The target is a flavodoxin from Bacteroidales.

Target sequence: MASLMTIVSLSSCGSSSKEKVTSEETTPSKTIVCYFSATGTTAEAAERIAEKTGGVLYEIKPEVAYTDADLDWTDKESRSSLEMQDPEARTAIGGELPDLTQYEVVFIGYPNWWNTHPTIINTFIESTDLEGKTIVPFMTSGGSTIDNSVQKLHEQYPSLNIHDGILMNHVTDSELETLLTSLD

Starting binder sequence: SEAVERVIEDLRPVQRHWGLSEAEFQELLRRLRAAAARRIGSTSGPFEWLDSDDAAEFVRDVVQEFLVKR

Here is the predicted structure of the unmutated complex.
Amino acid sequence: MASLMTIVSLSSCGSSSKEKVTSEETTPSKTIVCYFSATGTTAEAAERIAEKTGGVLYEIKPEVAYTDADLDWTDKESRSSLEMQDPEARTAIGGELPDLTQYEVVFIGYPNWWNTHPTIINTFIESTDLEGKTIVPFMTSGGSTIDNSVQKLHEQYPSLNIHDGILMNHVTDSELETLLTSLD
Amino acid sequence: SEAVERVIEDLRPVQRHWGLSEAEFQELLRRLRAAAARRIGSTSGPFEWLDSDDAAEFVRDVVQEFLVKR
Repeated sequence: MASLMTIVSLSSCGSSSKEKVTSEETTPSKTIVCYFSATGTTAEAAERIAEKTGGVLYEIKPEVAYTDADLDWTDKESRSSLEMQDPEARTAIGGELPDLTQYEVVFIGYPNWWNTHPTIINTFIESTDLEGKTIVPFMTSGGSTIDNSVQKLHEQYPSLNIHDGILMNHVTDSELETLLTSLD
Repeated sequence: SEAVERVIEDLRPVQRHWGLSEAEFQELLRRLRAAAARRIGSTSGPFEWLDSDDAAEFVRDVVQEFLVKR
């Protein structure tokens, strides 16, 4: 019954549907993979991490979705440009925030915007209970490293246990497994 | 890289919209070309995957970093 007819697309299905198996785990995961993705690239990176860790995926969705015009960084008046020029901007998150009580490791993923994290990430961190969790940033970028955003996160949230981040572009599965194993 | 050069050809709107002087714009282009060259020279693999979308994302990230720092 869960099948809208386009289920078929969700599916491949069947029997088929690879995704429905995960809901039957008897031991809950201690890892959650939280991410904001404007164009899908970061979502793909989050899925790789969830596959390797067994983590639960949570998408950080803006309350108001970004349009193509909002994402036009070449326009200094676009929504994303204005948000990133205002250090006090806090982009609102839509929907329910996750209950983090059971999780010990929280991945937080984002695209590189203006050599740092998008402001919706600040909203997420400030709206959830991350004290005592191991926080692992991950980022997608064609031209930048994650170092500056991790440095800013450390400066903004000095009481949180923020790990060195992972730049997901071009990382091999073997390199990723090594990085993930080192999080002990 | 030829893919990066094709994206560079379209950067004059960025100069206009962000108010770069001609001197600043030429420095941006020099930095972009230097960054592309370092990326190509760092491994045998990375720029084999640069298509027009990858080049645009690379250029965006470098230009945004330049604009933040100027």

All the structures and binding outcomes that follow come from computation, and none has been measured.

What happens with Asp61→His + Glu65→Leu, both in the binder's fourth helix? Predicted binding is sharply reduced, and the starting sequence remains the working design. Asp61 hydrogen-bonds to the target's Asn112 and Ser141 and to the backbone of Gly142 and Gly143, while Glu65 rests against the target's Asn115. The mutant has no reliable placement on the target. A histidine ring probably cannot replace a compact carboxylate in this network, though the leucine may share the blame.

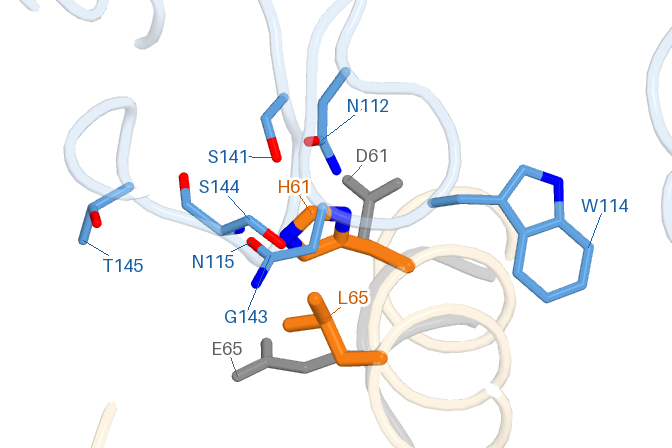
Asp61→His + Glu65→Leu overlaid on the earlier pose, with old side chains in gray, new ones in orange and target residues, including Asn112, Asn115, Ser141 and Gly143, in blue. Each close-up shows one of several predicted models, with close polar atoms joined by dashes; the text follows the consensus of the predictions, so the two can differ.

How does Val14→Glu + Arg39→Phe, in the first and second helices, compare? The modelled interaction gets weaker, so both are dropped. Val14 lies against the target's Trp73 and Thr74, whereas glutamate only grazes Thr74. Phenylalanine touches the target's His170 but lacks arginine's hydrogen bonds to it and to the Gly142 backbone. The binder's Trp18 also loses its hydrogen bonds to the target's Trp73 and Thr74 backbone, so either mutation may be unsettling a wider area.

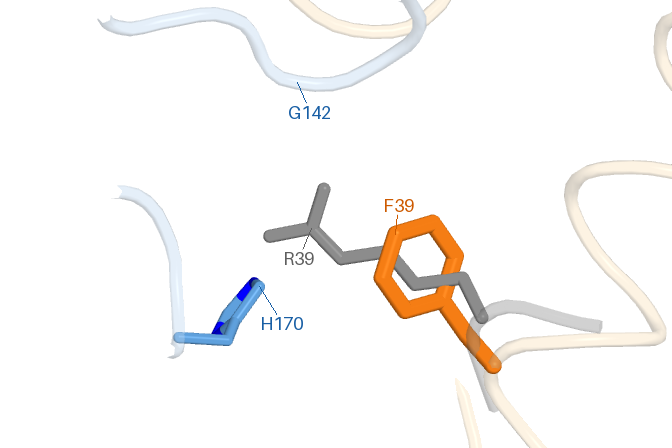
Arg39→Phe near the target's Gly142 and His170, with the old binder overlaid on the new pose.

What does Phe58→Ala + Leu67→Phe do in the fourth helix? The mutant is much less likely to bind, by the model, and its position becomes uncertain. In the working design, Phe58 covers the target's Gly142 and Gly143, and Leu67 meets the target's Trp114. Alanine may leave a gap, or the new ring may crowd the tryptophan, but the pair cannot tell us which.

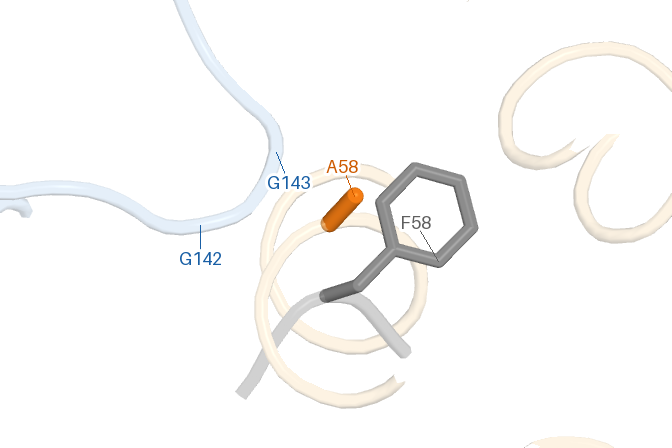
Phe58→Ala overlaid on the earlier pose, beside the target's Gly142 and Gly143.

And Val63→Tyr + Val68→Tyr, in the same helix? The modelled interface deteriorates severely, leaving no dependable arrangement of the two proteins. Val63 sits against the target's Trp73, and Val68 against its Trp114. Aromatic rings can pair well, but at least one of these sites seems to lack room for anything as large as tyrosine.

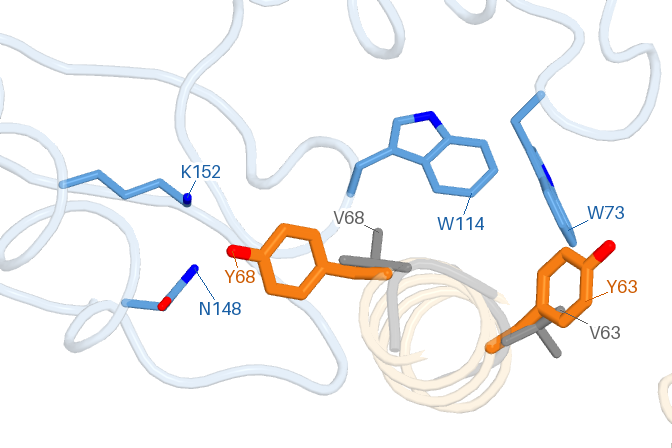
Val63→Tyr + Val68→Tyr overlaid on the earlier pose, with the target's Trp73 and Trp114.

What comes of Thr43→Glu, in a binder loop? Predicted binding is improved, and this mutant becomes the working design. Neither side chain keeps a steady contact with the target, and the binder's Arg39 actually loses its hydrogen bond to the target's His170. The contacts do not explain the gain.

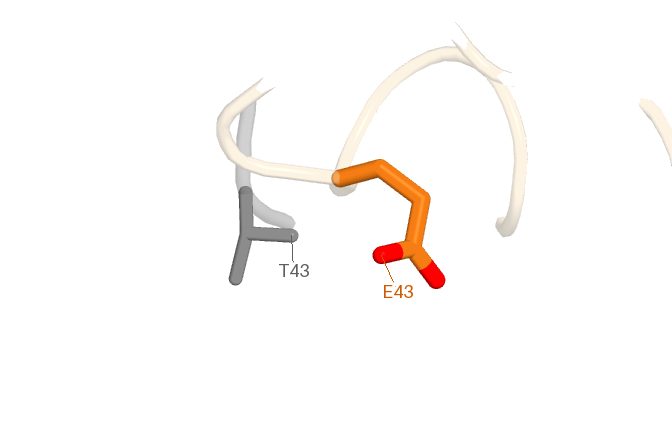
Thr43→Glu, with no target residue close enough to be drawn.

How does Leu11→Tyr, in the first helix, fare? It is predicted to weaken binding greatly. Leu11 has no lasting contact with the target, yet with tyrosine the model cannot settle on a complex. No lost contact accounts for this, though the larger ring might disturb the packing of the binder's own helices.

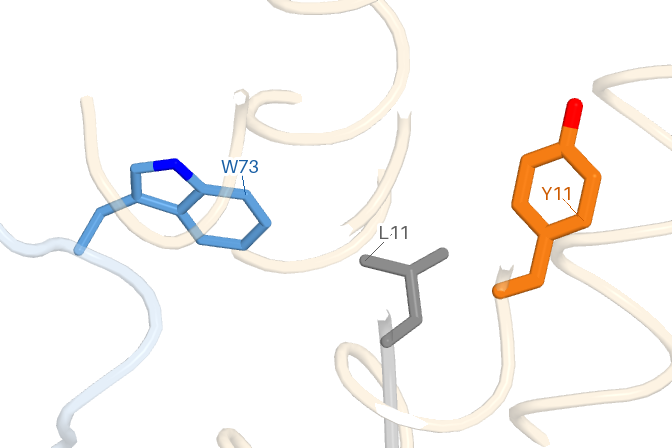
Leu11→Tyr overlaid on the earlier pose, near the target's Trp73.

One turn along that helix, what is the effect of Val14→Tyr? The modelled interaction gets far weaker. Valine's fit against the target's Trp73 and Thr74 gives way to a complex with no clear geometry. Together with the earlier glutamate mutant, this suggests that the site suits a small nonpolar side chain, with little tolerance for longer, more polar ones.

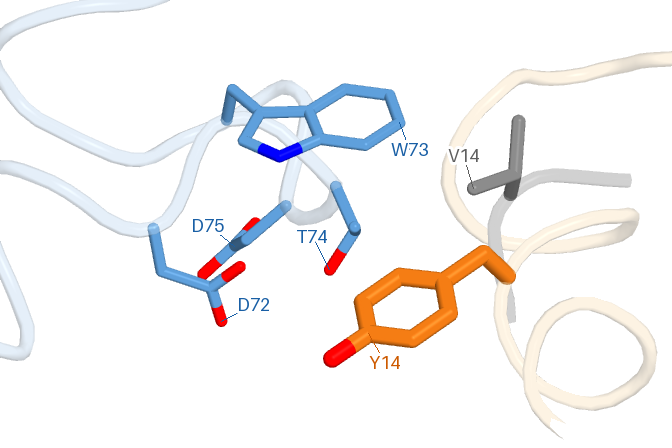
Val14→Tyr overlaid on the earlier pose, alongside the target's Asp72, Trp73, Thr74 and Asp75.

Where does Gln64→Met, in the fourth helix, lead? Predicted binding is heavily reduced, and the mutant's placement is unreliable. Gln64 touches both Trp73 and Trp114 of the target and hydrogen-bonds to the Trp114 backbone. Methionine is similar in size and could lie against the rings, but it has no amide. The polar tip of glutamine therefore appears to matter even in these aromatic surroundings.

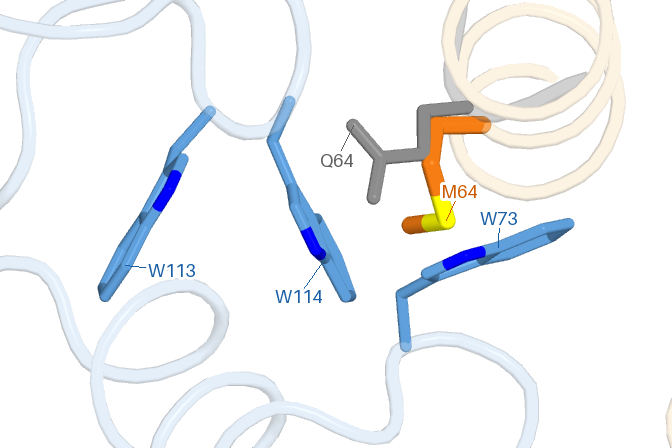
Gln64→Met with the target's Trp73, Trp113 and Trp114.

What about Trp18→Val, in the first helix? By the model, this mutant is far less likely to bind. Trp18 hydrogen-bonds to the backbone of the target's Trp73 and Thr74 and nestles among its Lys76, Ser81, Gln85 and Trp114. With valine, no convincing complex emerges. It is nonpolar, but presumably too short to fill the site, and its side chain offers no hydrogen-bond donor.

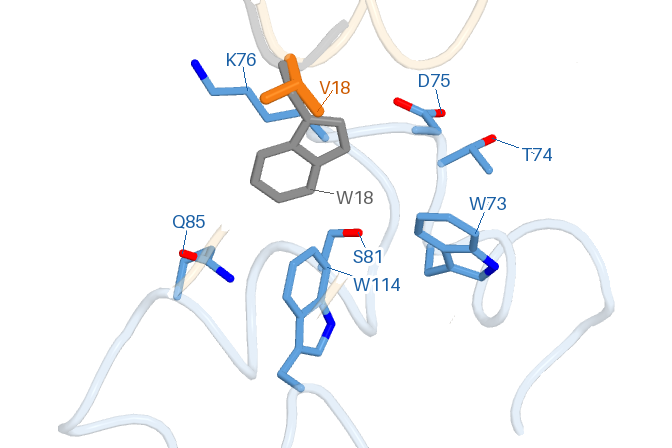
Trp18→Val overlaid on the earlier pose, among the target's Trp73, Thr74, Lys76, Ser81, Gln85 and Trp114.

How does the model respond to Arg60→Leu + Gln64→Arg, a turn apart in the fourth helix? The modelled interface deteriorates badly, and the binder's position is left in doubt. Arg60 lies along the target's Trp73, and leucine has less reach. At position 64, arginine can donate hydrogen bonds, but it is longer than glutamine and charged, which may not suit the space by the target's Trp73 and Trp114. Either mutation could be responsible.

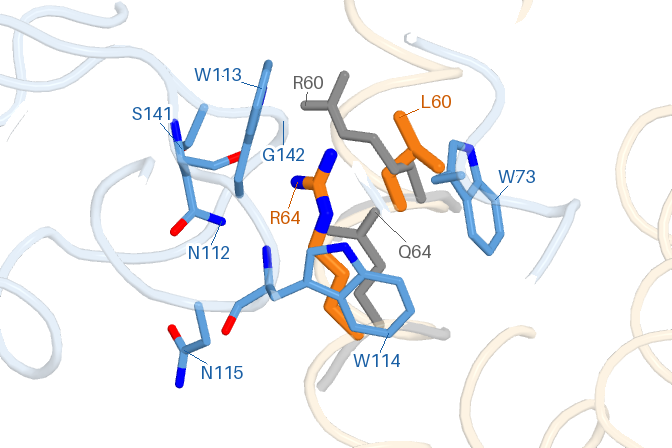
Arg60→Leu + Gln64→Arg overlaid on the earlier pose, with the target's Trp73, Asn112 and Trp114.

What does Arg60→Trp do on its own? Predicted binding is greatly reduced. Arginine's contact with the target's Trp73 is not replaced by any trustworthy ring-to-ring arrangement. Arginine combines a flexible chain with a flat, positive tip that suits aromatic faces. Neither tryptophan nor the earlier leucine offers that combination, which may be what this position needs.

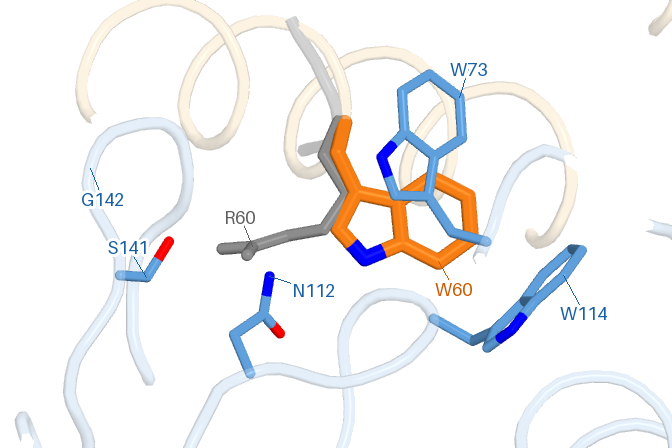
Arg60→Trp with the target's Trp73, Asn112 and Trp114.

What follows from His17→Ser + Glu57→Leu, in the first and fourth helices? The modelled interaction gets stronger, and both mutations join the working design. His17 was resting against the target's Asp75, whereas serine hydrogen-bonds to the backbone of Thr74 and Lys76. Glu57 only brushed the target's Thr41, Ser141 and Gly142, and leucine just skims Gly142. The binder's Arg60 also gains a hydrogen bond to the target's Asn112 backbone. A small hydroxyl may fit the loop better than a ring, and removing a negative charge may help beside an acidic protein, but neither mutation can be credited alone.

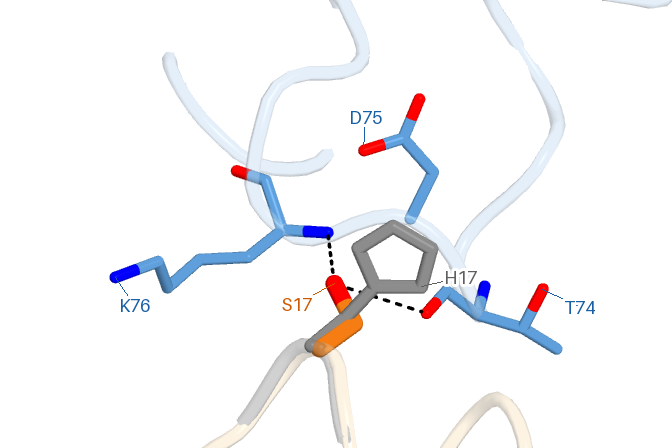
His17→Ser beside the target's Thr74, Asp75 and Lys76.

How does Ile8→Val, early in the first helix, turn out? Predicted binding is essentially unchanged, and the working design keeps isoleucine. Neither residue makes sustained contact with the target. Trimming one carbon while retaining a branched, nonpolar side chain seems to matter little here.

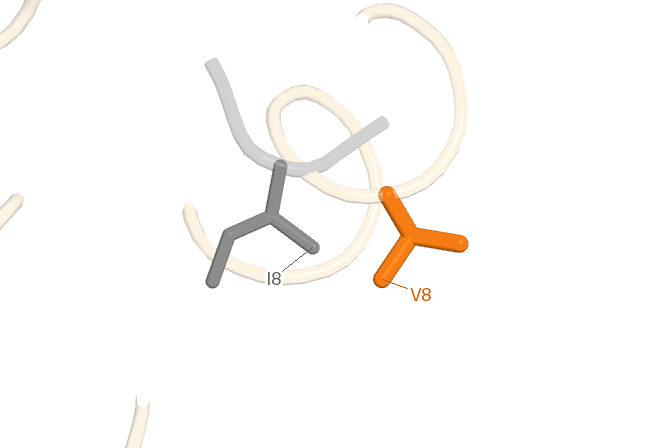
Ile8→Val, with no target residue near enough to appear.

What is the result of Leu57→Arg + Phe58→Met, neighbours in the fourth helix? The pair is predicted to weaken binding drastically, with no well-defined complex. By now Leu57 and Phe58 each make only glancing contact with the target's Gly142, so lost contacts explain little. Both mutants that remove Phe58 fare poorly, which could mean that its ring supports the binder's fold, but each carries a second mutation.

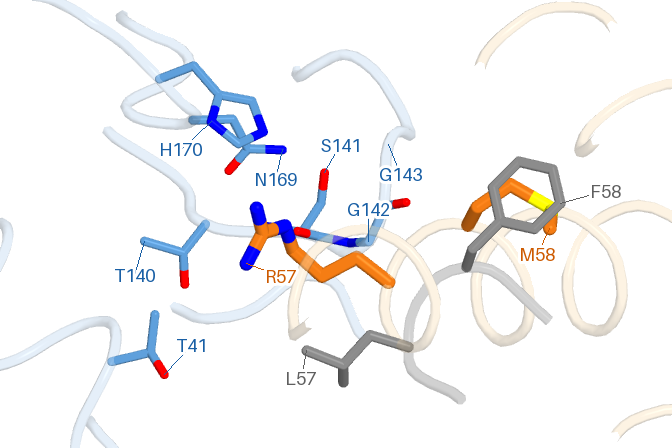
Leu57→Arg + Phe58→Met overlaid on the earlier pose, near the target's Ser141, Gly142, Gly143 and His170.

And Leu67→Met, toward the end of that helix? The modelled interaction is about as strong as before, so leucine stays. Methionine takes over the contact with the target's Trp114, and the binder's Glu65 picks up one with the target's Asn115, to no evident benefit. A flexible nonpolar side chain of roughly leucine's size appears to serve equally well.

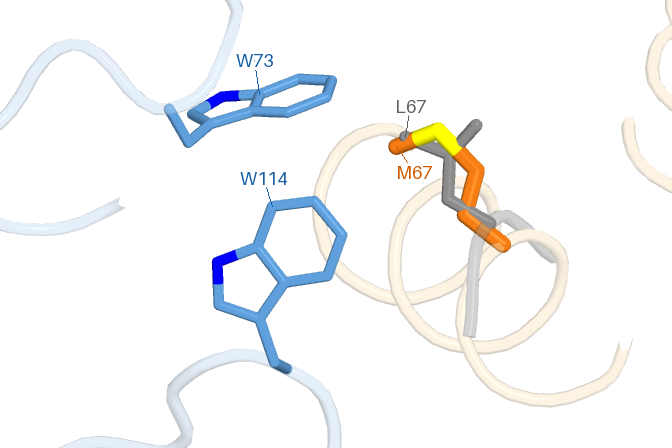
Leu67→Met with the target's Trp73 and Trp114.

What happens with Trp18→Glu, back in the first helix? The modelled interface deteriorates markedly, and the binder has no secure placement. Glutamate might seem a partner for the target's Lys76, but it cannot reproduce the ring's broad contact with that residue, Ser81, Gln85 and Trp114. Nor can it donate a hydrogen bond to the backbone of the target's Trp73 and Thr74. As with valine, the likely problem is the loss of both bulk and a donor.

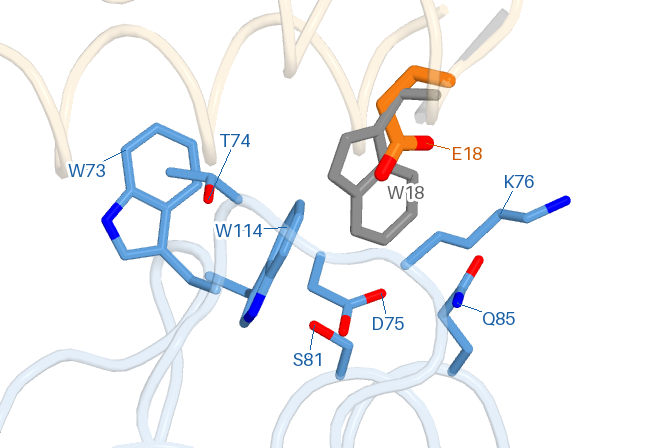
Trp18→Glu overlaid on the earlier pose, among the target's Trp73, Thr74, Lys76, Ser81, Gln85 and Trp114.

What does Ala55→Gly, in the fourth helix, bring? The mutant is more likely to bind, by the model, and becomes the working design. Neither alanine nor glycine has a persistent contact with the target, so the contacts leave this unexplained. Glycine usually destabilizes helices, although here it might let the binder adjust its shape.

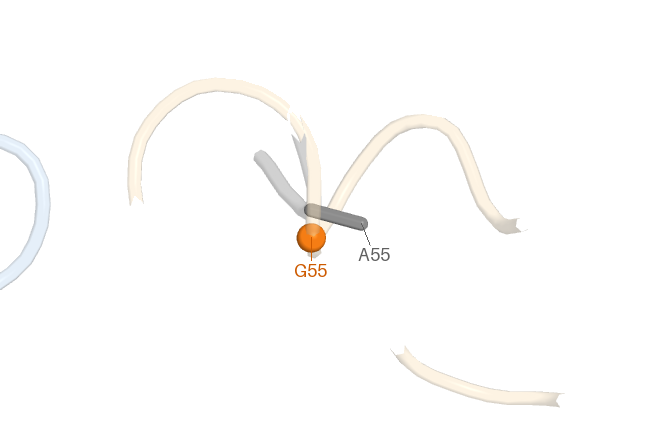
Ala55→Gly, with no target residue within drawing range.

That mutant is the best design overall. It carries His17→Ser + Thr43→Glu + Ala55→Gly + Glu57→Leu, its interface is modelled with confidence, and its predicted binding is greatly improved over the start.

Final binder sequence: SEAVERVIEDLRPVQRSWGLSEAEFQELLRRLRAAAARRIGSESGPFEWLDSDDGALFVRDVVQEFLVKR

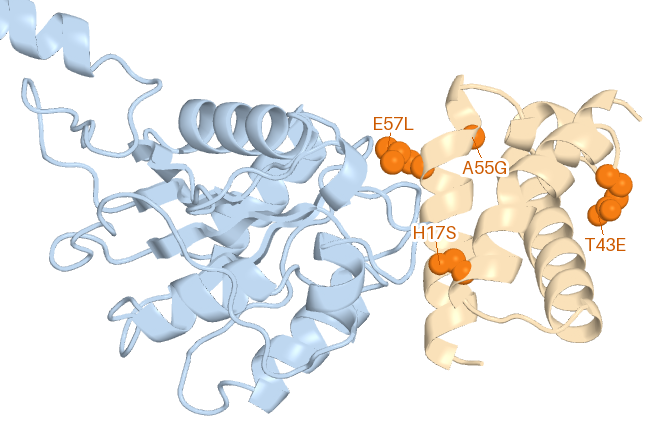
The whole final complex, with the target in pale blue, the binder in pale orange and the side chains that differ from the start as orange spheres.

For this target, the predictions favor a binder that surrounds Trp73 and Trp114 with well-fitted side chains and hydrogen-bonds to the nearby loop backbones. In the binder's first helix, that means a small nonpolar valine at 14 and a tryptophan at 18, which supplies both a broad surface and a hydrogen-bond donor. Serine at 17, bonded to the target's Lys76 backbone, is also favored, though it was only tested together with leucine at 57.

In the binder's fourth helix, the predictions favor arginine at 60, which lies along the target's Trp73 and bonds to its Asn112 backbone, and glutamine at 64, which touches both tryptophans and bonds to the Trp114 backbone. Leucine or methionine suits position 67. Aspartate at 61 ends up hydrogen-bonded to the target's Asn112, Ser144 and the backbone from Gly142 to Ser144, while valines at 63 and 68 meet Trp73 and Trp114 respectively. These three look worth keeping, as does the binder's Phe58, although all were changed only in pairs.

The models argue against tyrosine at binder positions 11 and 14, tryptophan at 60, tyrosines at 63 and 68 together, shrinking Trp18 and removing the amide of Gln64. The predicted gains all come with the central contact residues left in place, and those from glutamate at 43 and glycine at 55 involve no steady contact of their own with the target.